# Refining a nanobody against a YARHG domain

The target is a YARHG domain-containing protein from Cyanophyceae.

Target sequence: MGYGWLSQRRITEAELDGRNALSLDLLRNAVFARHGRRFVNSTLQDYFNSQPWYTPRYNPEQFPARLLTPIERHNVDTILRYQERTGQRYF

Starting nanobody, numbered sequentially along the chain: QVQLQESGGGLVQAGGSLRLSCAASGGTVSSYAVGWFRQAPGKEREFVAASTPSGSSTYYADSVRGRFTISRDNAKNTVYLEMNSLKPEDTAVYYCAATSNLDAQLEFQGEYKFWGQGTQVTVSS

Predicted structure:
């Protein structure tokens, strides 16, 4: 299934248990990809280009920060806090 | 690895202005996105403003939009936060932070790897 749930409900850090660093980075960046952000990192861009739901709309430096909803902002922050605590960064 | 030092904080009356500086050493500030965050006593640290490495895009929290301006002076290896029309609720320790990740979302403090020590801003009513 896609990443739509990251826009629909608030997640907890416990729901992230068992994911590796790459999975966590993809999950976090999927929030922005759902709004059409392009990526500078070619591995990120190639991954989202392969997703049938992905429609690129914005160059990275021109992505409108206000597009994120409060749920989405919460979820990005939750993933970042989890990654800081566990040291799980891929990119 | 870059090191950051804030300066320019102090006591100012409501309606007044201050300019904070974030001086970088051990690295070139133009290679980094820079963000400003603030923390009032008993509150979580919150986003204030950020600039992409080139300065081509700037971002502001709604609470400071129109009053604060982030800018860069790459020749001095320094990023500034000009704060105008200051209010008592702007009282906080202000931190600058930097990241080299070009895919970072700059309003999120978890994206930043390098942090300054902070400078106190106090706005009296």

Structures and outcomes are computed, not measured, with each effect reflecting how a predictive model rates the interface.

## 1. N101→S/K113→R

What does N101→S/K113→R do in the binder's CDR3? Predicted binding is essentially unchanged, and the starting design remains the incumbent. Binder N101 only grazes target R89, and neither its replacement nor either residue at 113 holds a steady contact.

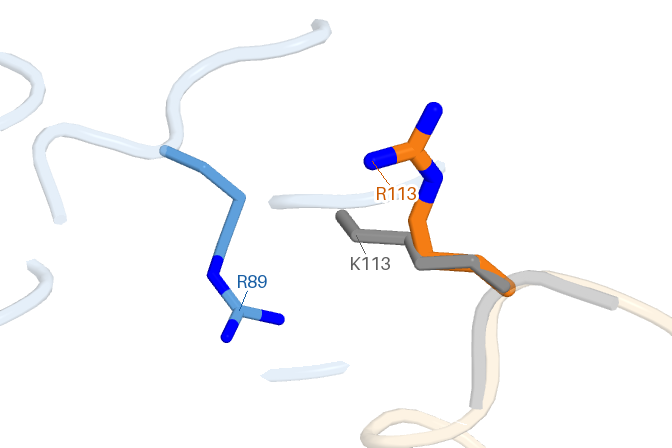
K113→R with target R89, showing the old side chain in gray, the new in orange and the target in blue. Throughout, dashed lines are the polar contacts of just the one model drawn; the discussion ignores those that don't recur across predictions.

## 2. D103→Y

How does D103→Y fare in CDR3? It is predicted to be severely damaging. The aspartate forms a salt bridge with target R37, hydrogen-bonds to the backbone of V40 and N41, and nestles against F39, V40 and L44. The mutant cannot be placed reliably, suggesting that a bulky ring cannot replace this compact carboxylate.

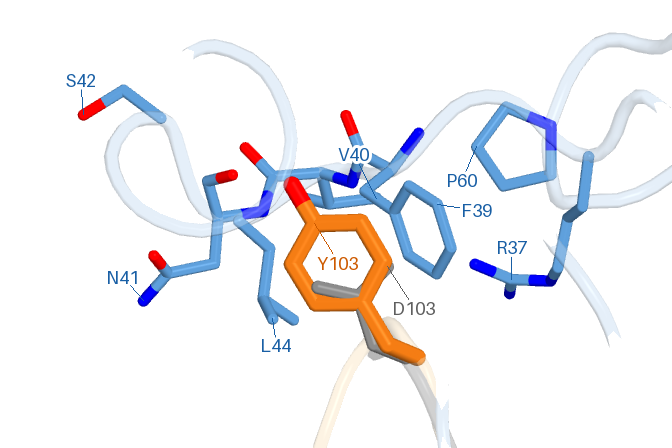
D103→Y overlaid on the incumbent's pose, with target R37, F39, V40, N41 and L44.

## 3. S56→D

What follows from S56→D in CDR2? The change is predicted to be tolerated but is not kept. A hydrogen bond to target E61 gives way to two neighboring negative charges. That looks unfavorable, so the contacts do not explain the result.

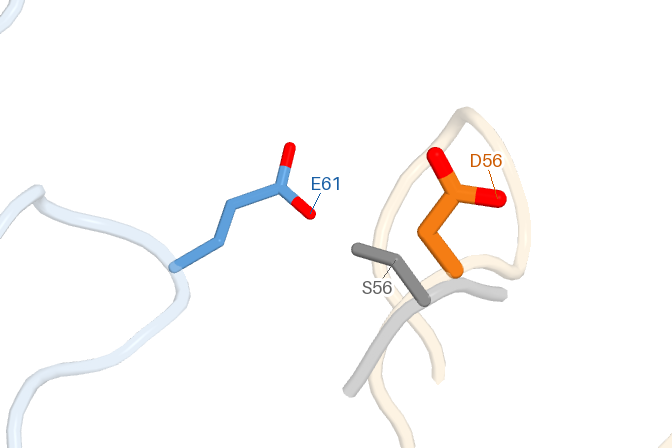
S56→D beside target E61.

## 4. P53→R/Q105→F/G110→L

What happens with P53→R/Q105→F/G110→L, spanning CDR2 and CDR3? Predicted binding is improved, and this mutant becomes the incumbent. Where Q105 lies against target F32 and R37, F105 meets F32, A65, L68 and R73, a largely nonpolar patch suited to its ring. Binder L110 rests on target L80 and R81, while R53 just brushes target E61. Better hydrophobic packing may be responsible, but no single change can take the credit.

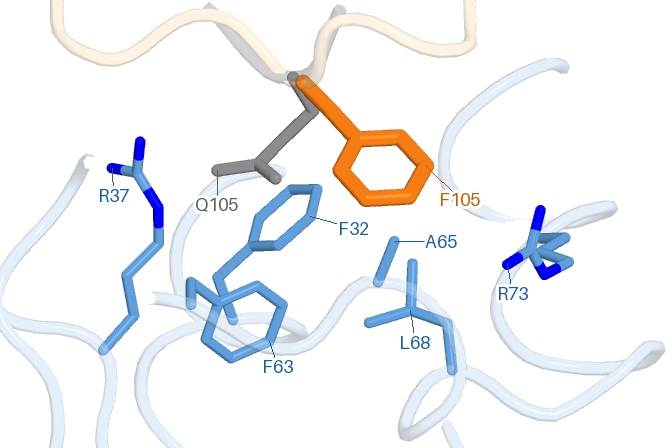
Q105→F among target F32, R37, A65, L68 and R73.

## 5. S57→I/F105→E/E111→V

How does S57→I/F105→E/E111→V compare? It scores far below the incumbent. Binder E105 gains a salt bridge to target R28 but gives up most of the nonpolar patch. V111 loses the salt bridge to target R89, and binder positions 52, 56 and 57 lose hydrogen bonds to target E61. Any of these losses could contribute.

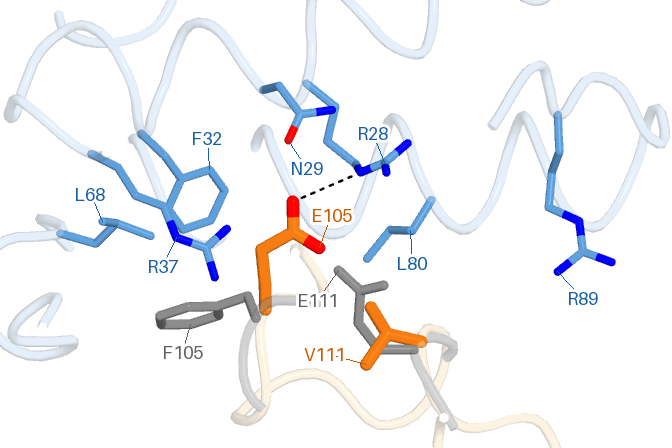
F105→E/E111→V with target R28, F32, L68, L80 and R89.

## 6. F105→L

What about F105→L alone? Predicted binding is sharply reduced. Leucine still touches target F32, A65 and L68, exchanging R73 for F63, while binder S56 loses its hydrogen bond to target Q62. Such similar contacts hardly explain the drop, though the ring's breadth and flatness may matter beyond hydrophobicity.

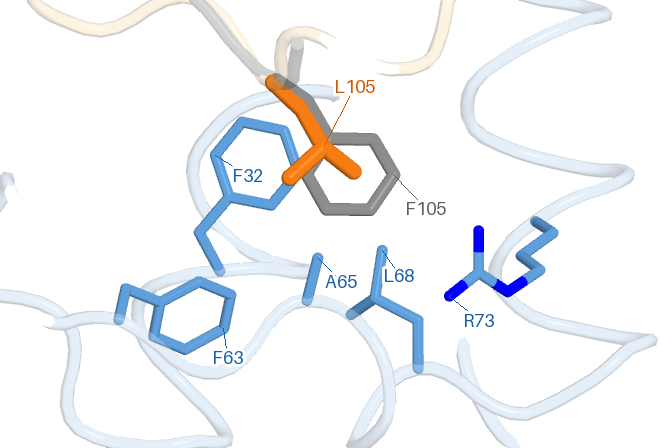
F105→L among target F32, F63, A65, L68 and R73.

## 7. S56→G/T99→D/F105→Y

Where does S56→G/T99→D/F105→Y land? It scores below the incumbent. Binder Y105 keeps target F32 but leaves A65, L68 and R73 for R37 and a hydrogen bond with N29, perhaps because its hydroxyl needs a polar partner. G56 also forfeits hydrogen bonds to target E61 and Q62, so the cause is uncertain. Binder position 99 has no stable contact either way.

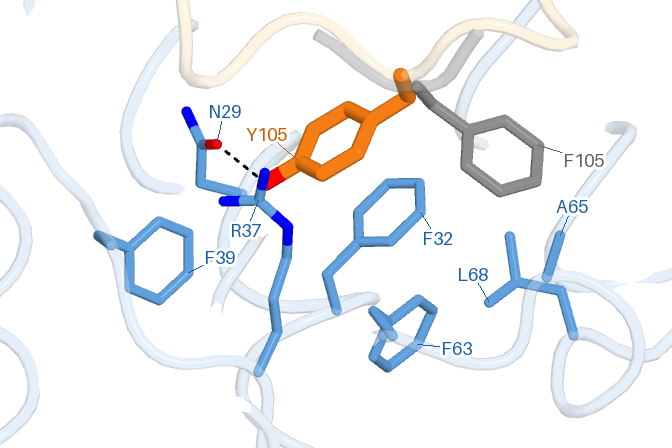
F105→Y with target N29, F32, R37, A65 and L68.

## 8. R53→Y/Y59→A

What does R53→Y/Y59→A do in CDR2? It is predicted to diminish binding. Either residue at 53 only skims target E61, whereas alanine at 59 loses both the hydrogen bond to target F63's backbone and the contact with A65. Shortening Y59 is the likelier cause, though it is not isolated.

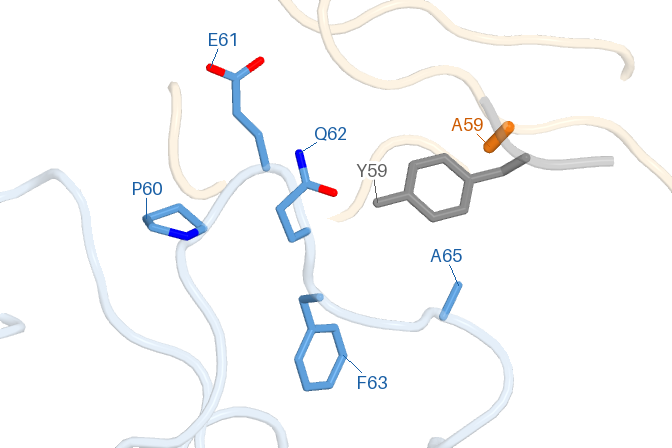
Y59→A near target E61, Q62, F63 and A65.

## 9. L102→I/D103→F

How does CDR3 respond to L102→I/D103→F? The mutant is far less likely to bind, by the model, and has no dependable pose. In the incumbent, both positions engage target R37 and V40. Phenylalanine offers neither aspartate's charge nor its hydrogen bonding, so the result plausibly echoes D103→Y.

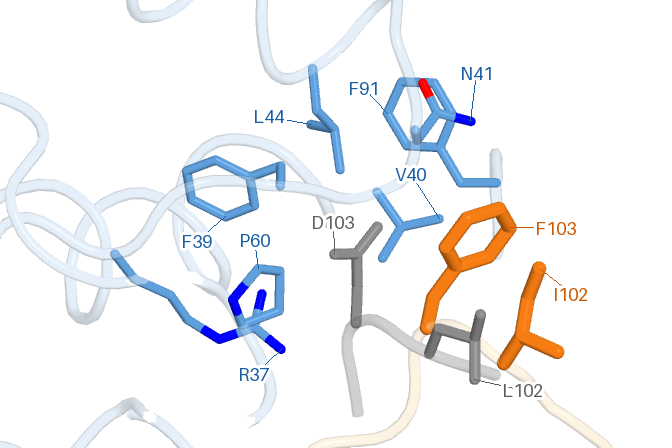
L102→I/D103→F with target R37, F39, V40, N41 and L44.

## 10. S57→T/L102→G

What comes of S57→T/L102→G? The pair is predicted to boost binding and joins the incumbent. Binder T57 preserves the hydrogen bond to target E61's backbone, and the backbone of binder R53 gains one to E61. G102 keeps its backbone bond to target R37 but sheds the packing against V40. The loops may settle better, though neither change is tested alone.

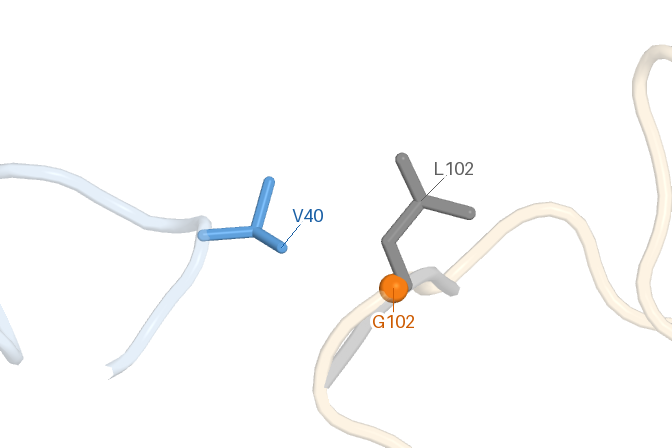
L102→G beside target V40.

## 11. S54→E/T57→N/F108→V

What is the effect of S54→E/T57→N/F108→V? Predicted binding is greatly reduced. Binder F108 spans target R73, V76, D77 and L80 along a helix, whereas the smaller valine reaches only L80. E54 replaces hydrogen bonds to target E61 with a like charge, while N57 keeps its bond to that residue's backbone. Lost packing and repulsion may both count.

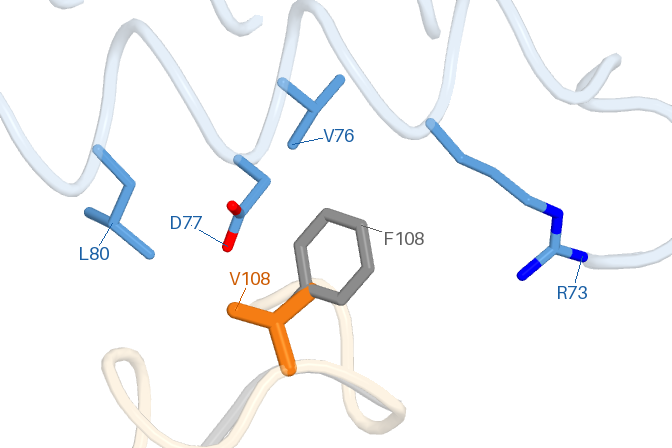
F108→V against target R73, V76, D77 and L80.

## 12. L106→P

How does L106→P play out in CDR3? It is predicted to be advantageous and is carried forward. Neither residue holds a steady target contact, but binder F105 gains target F63, and F108 gains target F32. Binder D103 trades its salt bridge with target R37 for a backbone hydrogen bond, as G102 loses its own. Proline restricts the backbone, so it may act by shaping the loop.

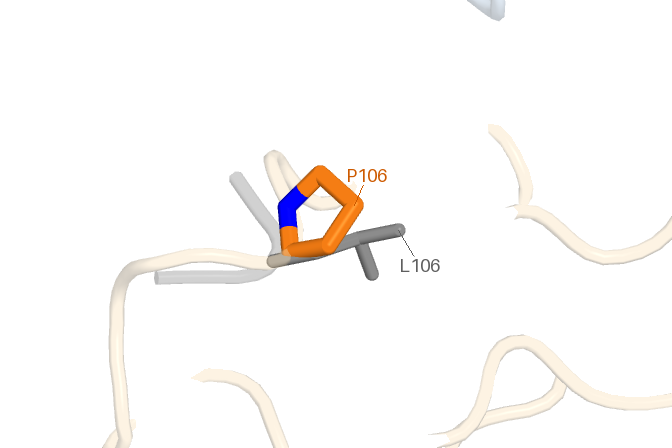
L106→P, with no target residue near enough to draw.

## 13. G102→E

What does G102→E bring? Predicted binding is about the same, and glycine stays. Glutamate leans on target V40, where glycine only grazes R37, V40 and P60. Packing against V40 from this position appears optional.

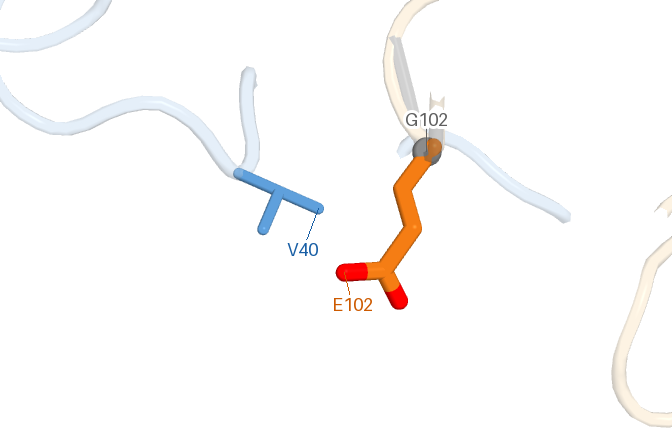
G102→E beside target V40.

## 14. D103→V/F105→Y/E111→P

How does D103→V/F105→Y/E111→P fare? It is predicted to be highly damaging, with no trustworthy pose to read contacts from. The changes remove the carboxylates that engage the backbone of target V40 and N41 and the charges of R28 and R89, and alter the ring on the nonpolar patch. Their separate costs are unknown.

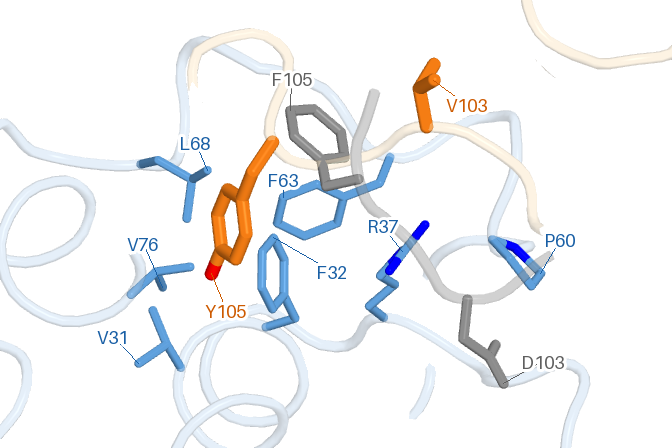
D103→V/F105→Y overlaid on the incumbent's pose, with target F32, R37, F63 and L68.

## 15. L110→G

What if L110→G restores the starting residue? The mutant scores about level with the incumbent, which keeps leucine. Packing against target L80 and R81 dwindles to a light touch on L80 and R89. The leucine therefore seems to contribute little in this background.

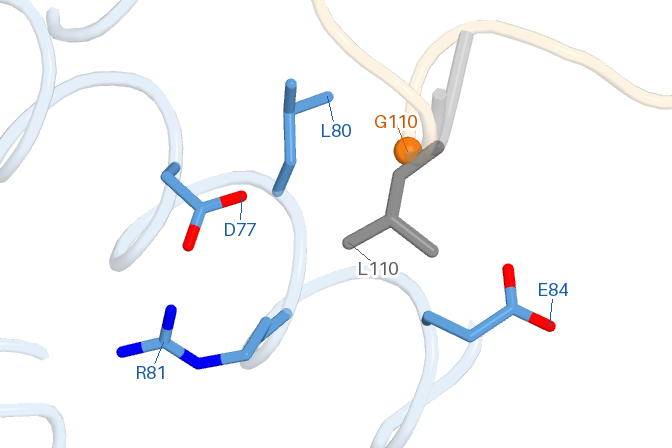
L110→G near target D77, L80, R81 and E84.

## 16. S54→N/G55→N/Y59→F

How does CDR2 take S54→N/G55→N/Y59→F? Predicted binding is reduced. Binder F59 still touches target A65 but lacks the hydroxyl that bonds to F63's backbone. Neither asparagine holds a contact, and binder positions 52 to 54 lose hydrogen bonds to target E61. A new salt bridge from binder R53 to E61 apparently does not compensate.

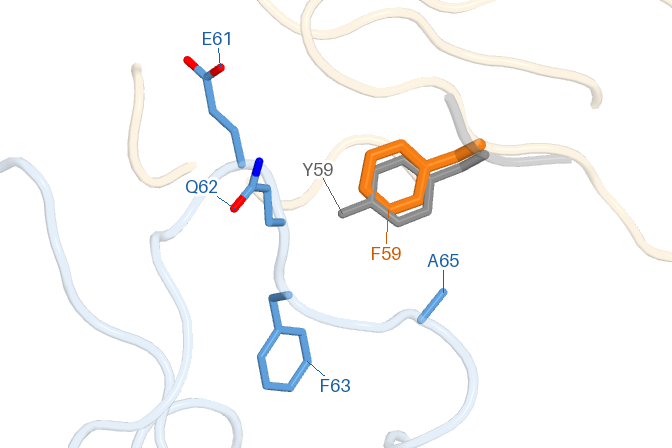
Y59→F near target E61, Q62, F63 and A65.

## 17. G55→F/Y59→R/L110→M

Where does G55→F/Y59→R/L110→M stand? It scores far below the incumbent. Binder R59 retains tyrosine's contacts, M110 adds target E84, and F55 finds no steady partner. Elsewhere, binder R53 loses its bond to target E61, F108 leaves target F32, and bonds to target R37 rearrange. These shifts do not clearly explain so large a drop, though CDR2 may need glycine's flexibility at 55.

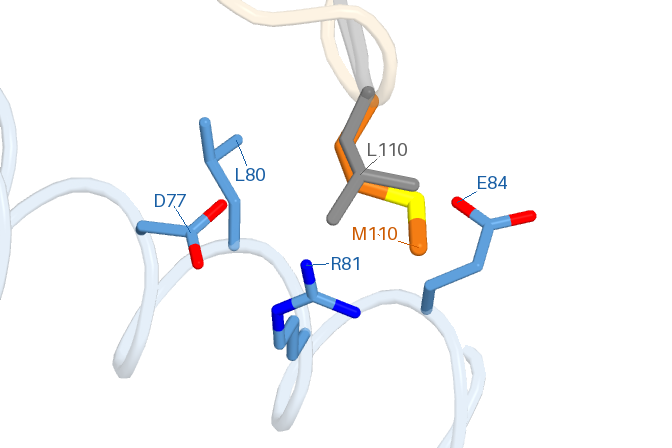
L110→M with target D77, L80, R81 and E84.

## 18. S54→T

What does S54→T do? It is predicted to be tolerated, without displacing the incumbent. Threonine keeps a hydroxyl and the hydrogen bonds to target E61, and its extra packing there brings no evident benefit.

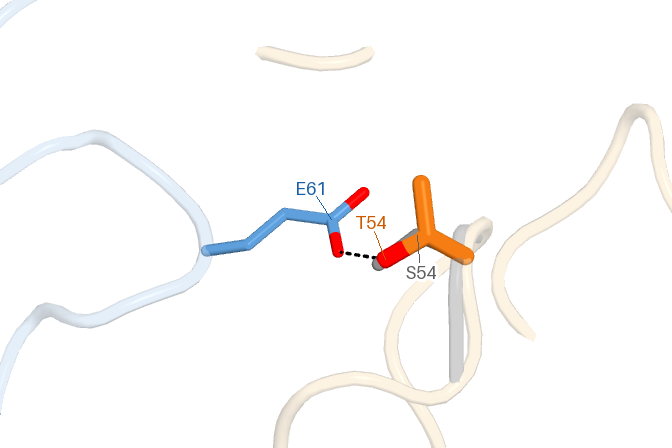
S54→T beside target E61.

## 19. R53→Y/E111→V

What results from R53→Y/E111→V? The mutant is less likely to bind, by the model. Binder V111 keeps target L80 but cannot form salt bridges with R28 and R89. Y53 rests against target E61, while the backbone bonds from binder positions 53 and 54 to that residue disappear. Lost charge pairing is a plausible cause, but not an isolated one.

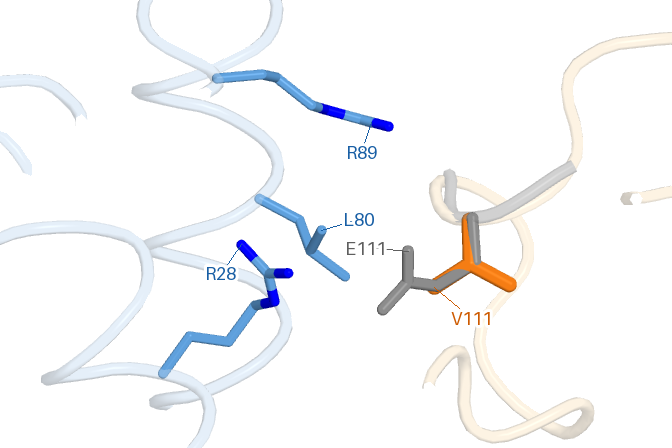
E111→V with target R28, L80 and R89.

## What the predictions favor

The best design is mutant 12, which carries P53→R/S57→T/L102→G/Q105→F/L106→P/G110→L. It scores far above the start, and its interface is modelled with confidence.

Its sequence: QVQLQESGGGLVQAGGSLRLSCAASGGTVSSYAVGWFRQAPGKEREFVAASTRSGSTTYYADSVRGRFTISRDNAKNTVYLEMNSLKPEDTAVYYCAATSNGDAFPEFQLEYKFWGQGTQVTVSS

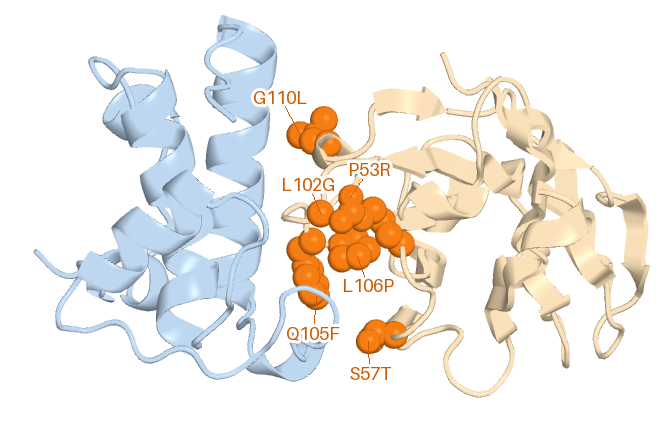
The whole final complex, with the target pale blue, the binder pale orange and side chains that differ from the start as orange spheres.

In CDR3, the predictions most clearly favor aspartate at 103, bonding to the backbone of target V40 and N41, and phenylalanine at 105, covering target F32, F63, A65 and L68. Proline at 106 helps, probably indirectly. Combined changes also suggest keeping a large hydrophobic residue at 108 against the target helix, and glutamate at 111 for target R28 and R89. Binder E107 pairs with target R73 but is untested.

In CDR2, the favored design surrounds target E61 with small hydroxyl-bearing residues, keeps glycine at 55, and reaches target F63's backbone with tyrosine at 59. Binder positions 54, 56, 102 and 110 allow some variation. The predictions argue against aromatic residues at 103 and leucine at 105 and, less directly, against polar groups at 105, shrinking 59 or 108, and removing the charge at 111.